# Mutating a minibinder against a bacterial sterol carrier family protein

The target was a bacterial sterol carrier family protein.

Target sequence: MNEVIKTAIHALEEKLPNGFDGSVKFEIENEGSVIVNETGCSESSDEADCTLTADKETFQDIMSGDLNSTAAFMQGKLKVDGDMGMAMRLASILA

Starting binder: MDPDSIVRIIIRIAIAAALIYLQRNRKRGANDEDVRLARELVDKFPDEEPDATRRAREILDDLD

Predicted structure:
Amino acid sequence: MNEVIKTAIHALEEKLPNGFDGSVKFEIENEGSVIVNETGCSESSDEADCTLTADKETFQDIMSGDLNSTAAFMQGKLKVDGDMGMAMRLASILA
Amino acid sequence: MDPDSIVRIIIRIAIAAALIYLQRNRKRGANDEDVRLARELVDKFPDEEPDATRRAREILDDLD
Repeated sequence: MNEVIKTAIHALEEKLPNGFDGSVKFEIENEGSVIVNETGCSESSDEADCTLTADKETFQDIMSGDLNSTAAFMQGKLKVDGDMGMAMRLASILA
Repeated sequence: MDPDSIVRIIIRIAIAAALIYLQRNRKRGANDEDVRLARELVDKFPDEEPDATRRAREILDDLD
């Protein structure tokens, strides 16, 4: 498990001690995947209601403000599959 | 990067994905609850890029 995955899991677990009513997967190409669901947050490749896929550089660039996330999607660097309502519900809880 | 920064970026990514999805499906009739949730998140967590926040609000206004 690499450092990026460990950091994401710790951040999400701190905000979601009781898990999340739904499932969202963050797939970081060549690094691994993180799932948030009813049981909490873990590294998993299981299916989820919504999957967000990008490589590590894309996620890092978005985090640093060097890449706009909408531009990443239009360039094909960020893919979204599934029920986007799940992703929005997760974001609202994390807020 | 600290954990709070990661959470905010996840929120920004989810908002961007939702706006693109809603914009692509606007002719089918966007879900009113999805539009309201997206607007609340955009207002609460403005993008560090001011143009991105303005574009997000314009997209949501167009869907109303």

All structures and binding effects here were computed, not measured.

## Round 1: I11L and I20L

Relative to the starting design, the first reference, I11L with I20L was predicted to bind worse. Binder Ile11 had packed against target Ala91, Leu94 and Ala95, and Ile20 against target Phe73. Leucine is similarly hydrophobic but branches differently, so shape may have mattered, though the variant had no reliable pose to check.

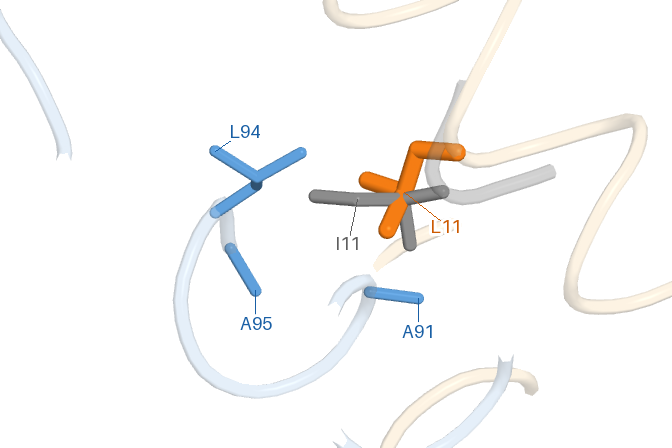
I11L near target Ala91, Leu94 and Ala95, with the old side chain gray, the new one orange and target residues blue. Each close-up shows one of several predicted models, with close polar atoms joined by dashes; some don't hold up in repeat predictions, and the text doesn't count them.

## Round 2: Y21F and A52H

My read on Y21F with A52H was no real difference in predicted affinity. Binder Phe21 kept tyrosine's contact with target Met84. In helix 3, Ala52 had only grazed target Asn68, whereas histidine hydrogen-bonded to it and reached Thr70 and Ala71. Lost contacts with target Ser69 and Ala95 may have offset this. The reference stayed.

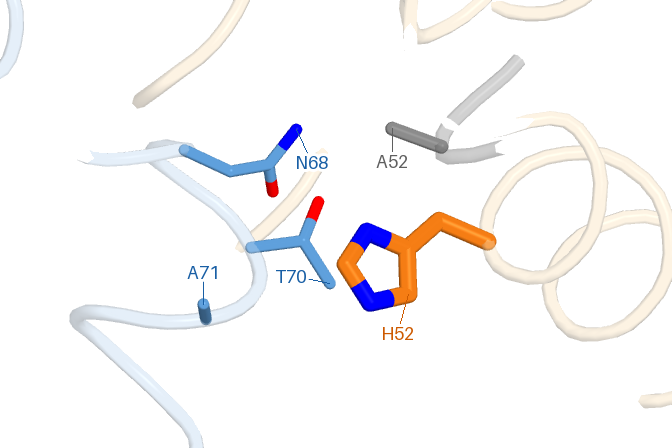
A52H beside target Asn68, Thr70 and Ala71.

## Round 3: D4V and L41Y

Next came D4V with L41Y, which was predicted to diminish binding. Binder Asp4 had lacked a steady contact, while Leu41 in helix 2 had rested on target Ala91 and Ser92. Tyrosine may have been too bulky there, but no trustworthy pose emerged.

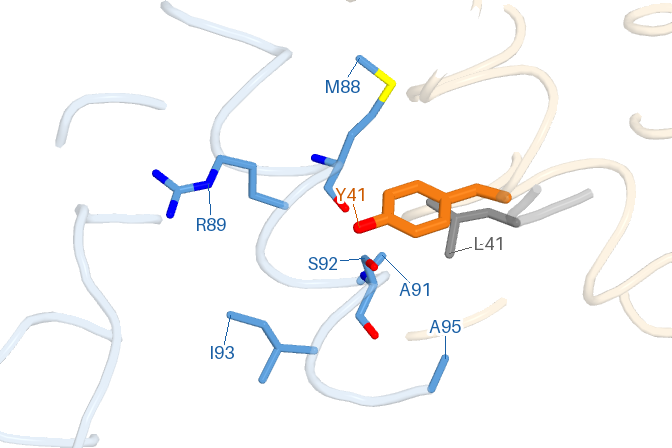
L41Y, laid onto the earlier design's pose, near target Met88, Ala91 and Ser92.

## Round 4: A16F and L37F

For A16F with L37F, predicted affinity declined from the reference. Binder Ala16 had sat against target Ser69 and Thr70, and Leu37 against Met88. Either new ring could have crowded the interface, though the complex could not be modelled with confidence.

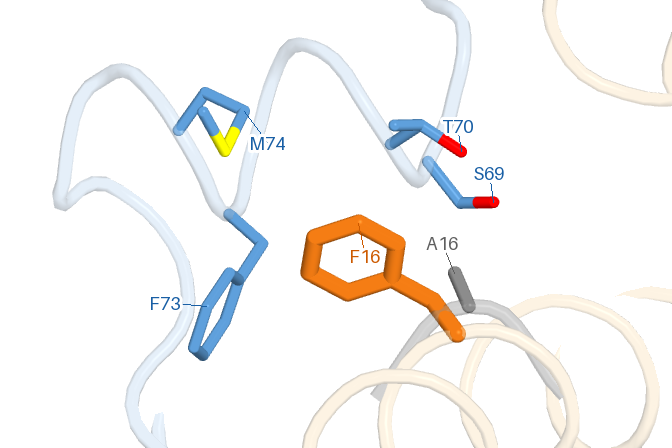
A16F near target Ser69, Thr70 and Phe73.

## Round 5: I10R and E49A

The model suggested that I10R with E49A hindered recognition of the target. Binder Ile10 had packed against target Leu12 and Phe26, while Glu49 had no lasting contact. No dependable pose was found, but burying a charge among hydrophobic residues is usually costly.

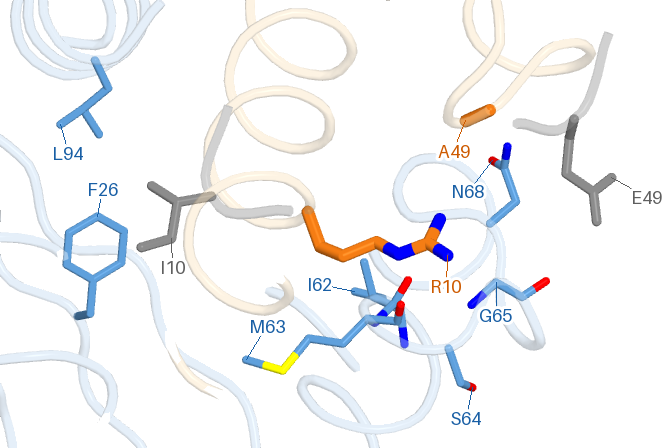
I10R and E49A, laid onto the earlier design's pose, with target Phe26, Asn68 and Leu94.

## Round 6: A16G and E40F

Relative to the reference, A16G with E40F was predicted to bind far better. Binder Gly16 traded alanine's packing on target Ser69 and Thr70 for a backbone hydrogen bond to Ser69, perhaps because losing the methyl let helix 1 approach more closely. Glu40 had made no steady contact, but phenylalanine lay against target Ser92 and Ala95, extending helix 2's hydrophobic face. Either mutation could have driven the gain, and both entered the new reference.

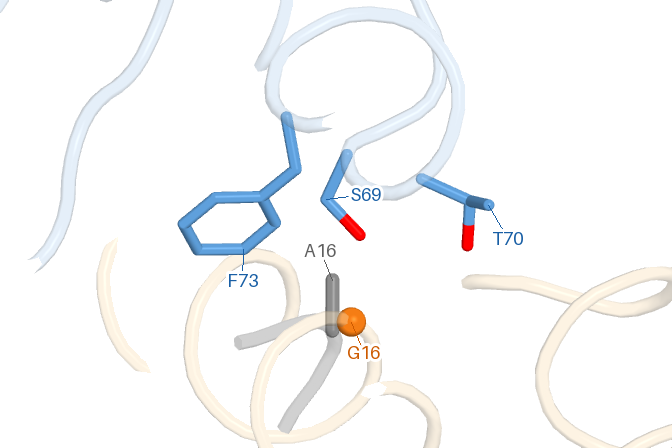
A16G beside target Ser69, Thr70 and Phe73.

## Round 7: P3T and R12I

I read P3T with R12I as a loss in predicted affinity. Binder Thr3 kept proline's contacts with target Ala11, Glu14 and Lys15 and added a hydrogen bond to Glu14. However, isoleucine could not reproduce Arg12's side-chain hydrogen bonds to the backbone of target Ile62 and Met63. Binder Asp4's salt bridge with Lys15 also vanished, and these losses plausibly outweighed the new bond.

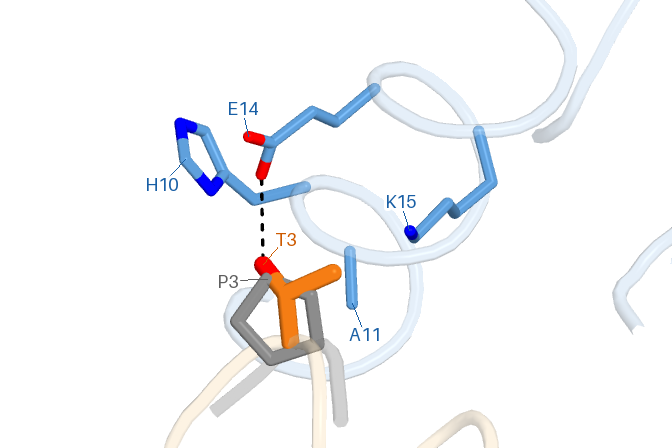
P3T beside target Ala11, Glu14 and Lys15.

## Round 8: I10Y and A17W

This round examined I10Y with A17W, and predicted binding fell sharply. Binder Tyr10 retained isoleucine's contacts with target Phe26, Leu90, Ala91 and Leu94 and reached Leu52. Trp17 extended beyond alanine's partner, target Phe73, to Val80 and Met84. Both also hydrogen-bonded to the target backbone. These added contacts did not explain the drop, though two large rings may have overfilled the site.

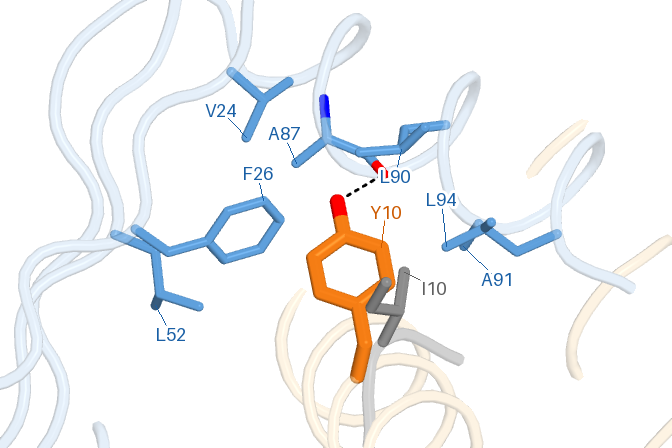
I10Y among target Phe26, Leu52, Ala87, Leu90, Ala91 and Leu94.

## Round 9: S5A and D34N

With S5A and D34N, predicted affinity hardly departed from the reference, which was retained. Binder Ala5 touched target Met63 as serine had. Asn34 kept aspartate's contact with target Met88 and removed a negative charge near Asp83, suggesting that this repulsion had cost little.

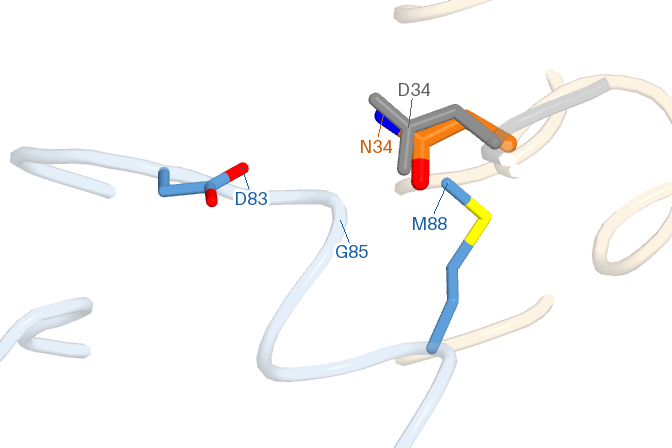
D34N near target Asp83, Gly85 and Met88.

## Round 10: L37R and L41D

According to the model, L37R with L41D severely hindered recognition. Binder Leu37 had packed on target Met88 and Arg89, and Leu41 on Met88 and Ala91. The variant had no credible pose. Charges presumably suited this greasy patch poorly, and Arg37 might also have repelled target Arg89.

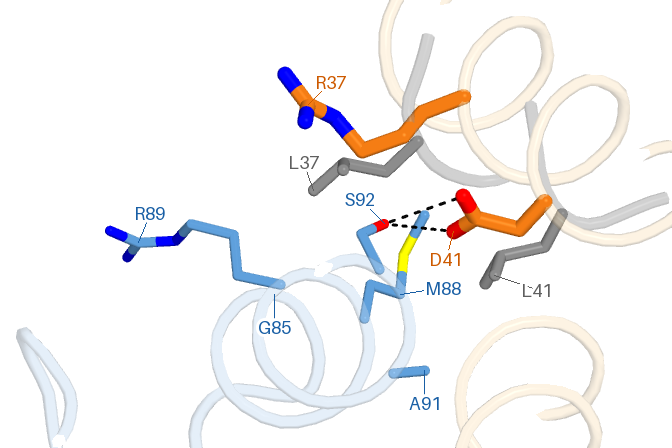
L41D and L37R near target Met88, Arg89 and Ala91.

## Round 11: P3D and G16A

Compared with the reference, P3D with G16A was expected to bind worse. Binder Asp3 lost proline's contact with target Glu14, a like charge. Restoring Ala16 exchanged the backbone hydrogen bond to target Ser69 for packing on Ser69 and Thr70, and binder Ala17 left Phe73. This fitted a preference for glycine at 16, although P3D could have shared the blame.

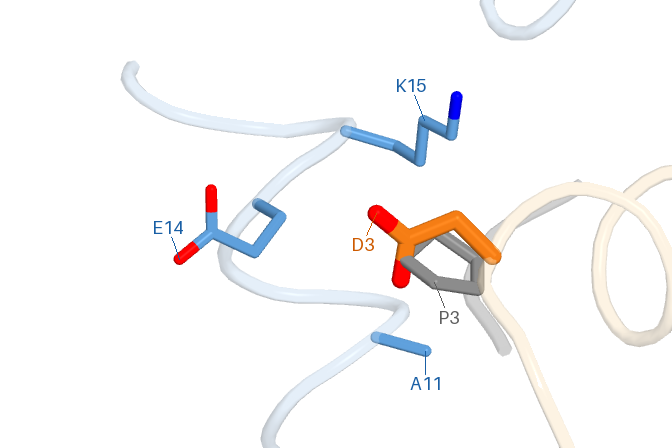
P3D beside target Ala11, Glu14 and Lys15.

## Round 12: L41H and E49Q

My reading of L41H with E49Q was a large loss in modelled affinity. Binder Leu41 had covered target Met88 and Ala91, and in this reference Glu49 hydrogen-bonded to target Ser69. Without a convincing pose the cause remained open, but histidine, like tyrosine and aspartate earlier, brought polarity to a hydrophobic contact.

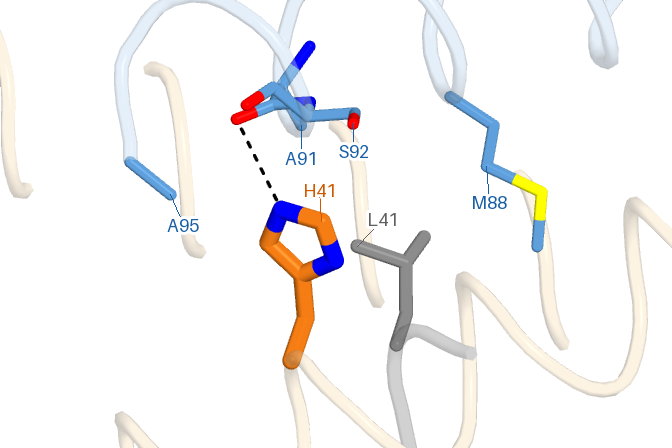
L41H near target Met88, Ala91, Ser92 and Ala95.

## Round 13: I9V and A18M

Here I9V was paired with A18M, and binding was predicted to weaken. The shorter binder Val9 kept target Met63 and picked up Ile62 but lost Phe59. Met18 touched only target Met88, as alanine had. Contacts with target Ala91 and Ala95 slipped elsewhere, suggesting a poorer overall fit.

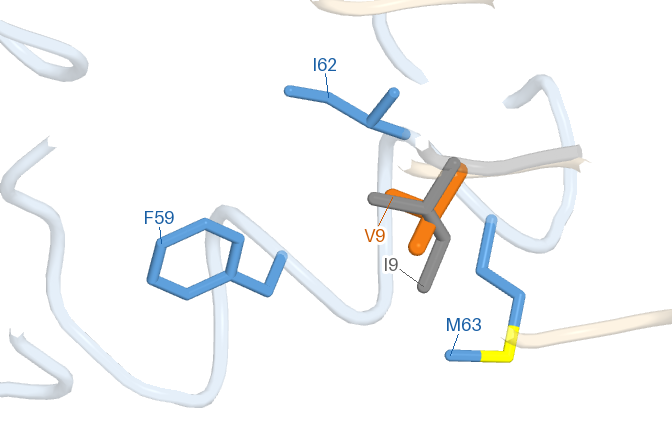
I9V beside target Phe59, Ile62 and Met63.

## Round 14: P3R and I6V

For P3R with I6V, computed affinity fell below the reference. Binder Arg3 formed a salt bridge with target Glu14 but gave up Lys15, which also lost its bridge to binder Asp4. Val6 touched target Thr7 in place of Leu12. Swapping salt bridges apparently did not compensate for shallower hydrophobic packing.

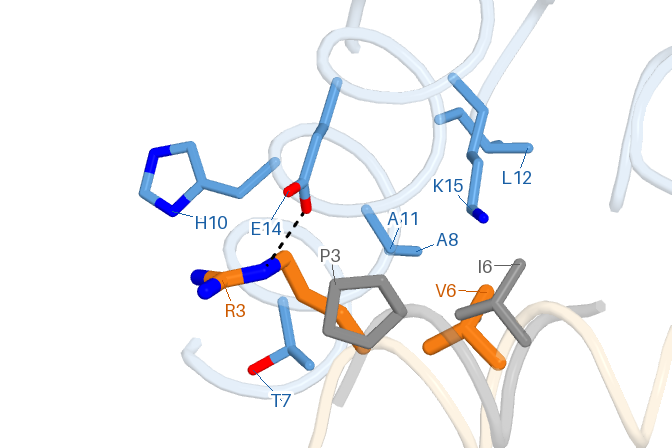
I6V and P3R near target Thr7, Ala11, Leu12, Glu14 and Lys15.

## Round 15: S5P and I10E

The model indicated that S5P with I10E greatly hindered recognition. Binder Pro5 still touched target Met63, and Glu10 kept isoleucine's hydrophobic neighbours, but binder Pro3 lost its hold on target Ala11, Glu14 and Lys15. Burying a carboxylate was probably expensive, and the new proline may have disturbed the start of helix 1.

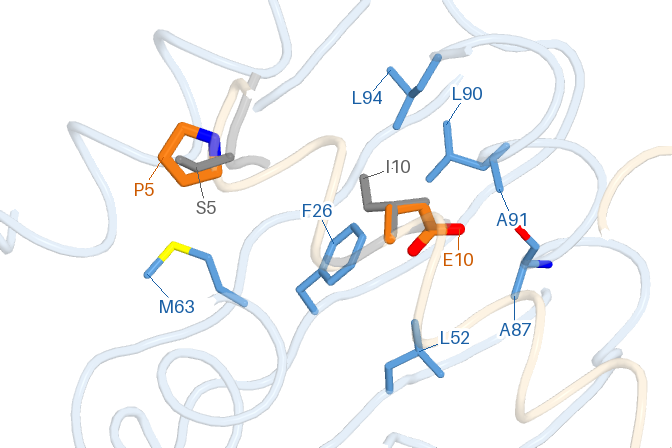
I10E and S5P with target Phe26, Met63, Leu90, Ala91 and Leu94.

## Round 16: I9L and A17L

Against the reference, I9L with A17L was predicted to bind better. Binder Leu9 kept target Phe59 and Met63 and added Ile62. Leu17 reached past Phe73 to target Val80 and Met84, as tryptophan had, but with less bulk. Both plausibly filled hydrophobic space without crowding it, and they entered the reference together.

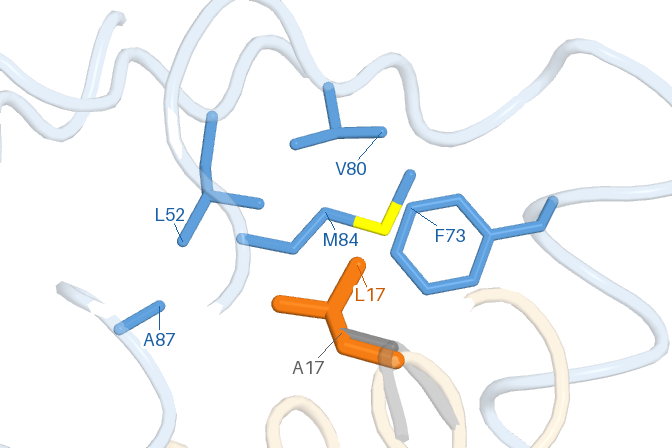
A17L among target Phe73, Val80 and Met84.

## Round 17: R8A and A52R

I read R8A with A52R as a steep loss in predicted affinity. Binder position 8 only brushed target Met63 before and after. Ala52 had grazed target Thr70, whereas arginine packed on it and hydrogen-bonded to Asn68. Contacts with target Ile62, Ser69 and Met84 disappeared elsewhere, but the size of the drop had no clear explanation.

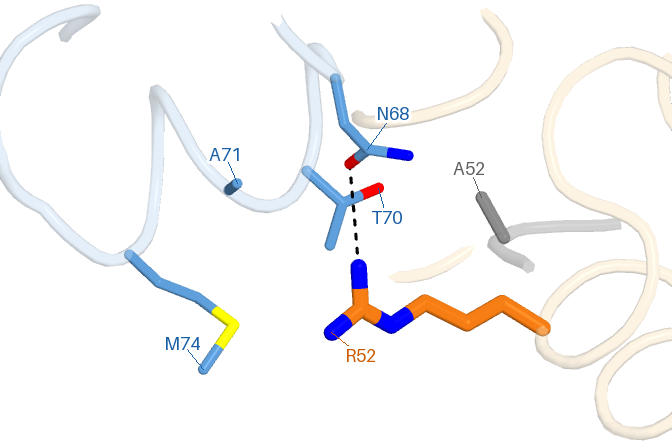
A52R beside target Asn68, Thr70 and Ala71.

## What this target wants from a binder

The best design came from round 16. It carried I9L, A16G, A17L and E40F, had a confidently modelled interface, and was predicted to bind far better than the start.

Final binder: MDPDSIVRLIIRIAIGLALIYLQRNRKRGANDEDVRLARFLVDKFPDEEPDATRRAREILDDLD

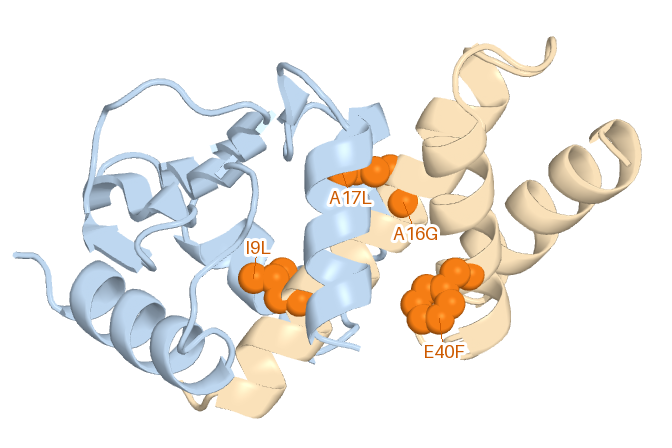
The final complex, with the target pale blue, the binder pale orange and side chains that differ from the start as orange spheres.

The predictions favor medium-sized aliphatic side chains along binder helix 1: Ile6 against target Leu12, Ile10 against Phe26 and Leu94, Leu9 and Ile13 against Phe59 and Ile62, and Leu17 and Ile20 against Phe73 and Met84. Glycine appears to suit position 16, beside target Ser69. On helix 2, they favor Leu37 and Leu41 around target Met88, with Phe40 over Ser92 and Ala95.

Around that core, they favor keeping binder Pro3, Asp4's salt bridge to target Lys15, and the hydrogen bonds from Arg12 to the target backbone and from Glu49 to Ser69.

They disfavor charges at binder positions 10, 37 and 41, rings at 10, 16 and 41, and shortening residues 6 or 9. New polar contacts at positions 3 and 52 brought no predicted net gain. Because mutations always came in pairs, each single-position preference remains an inference.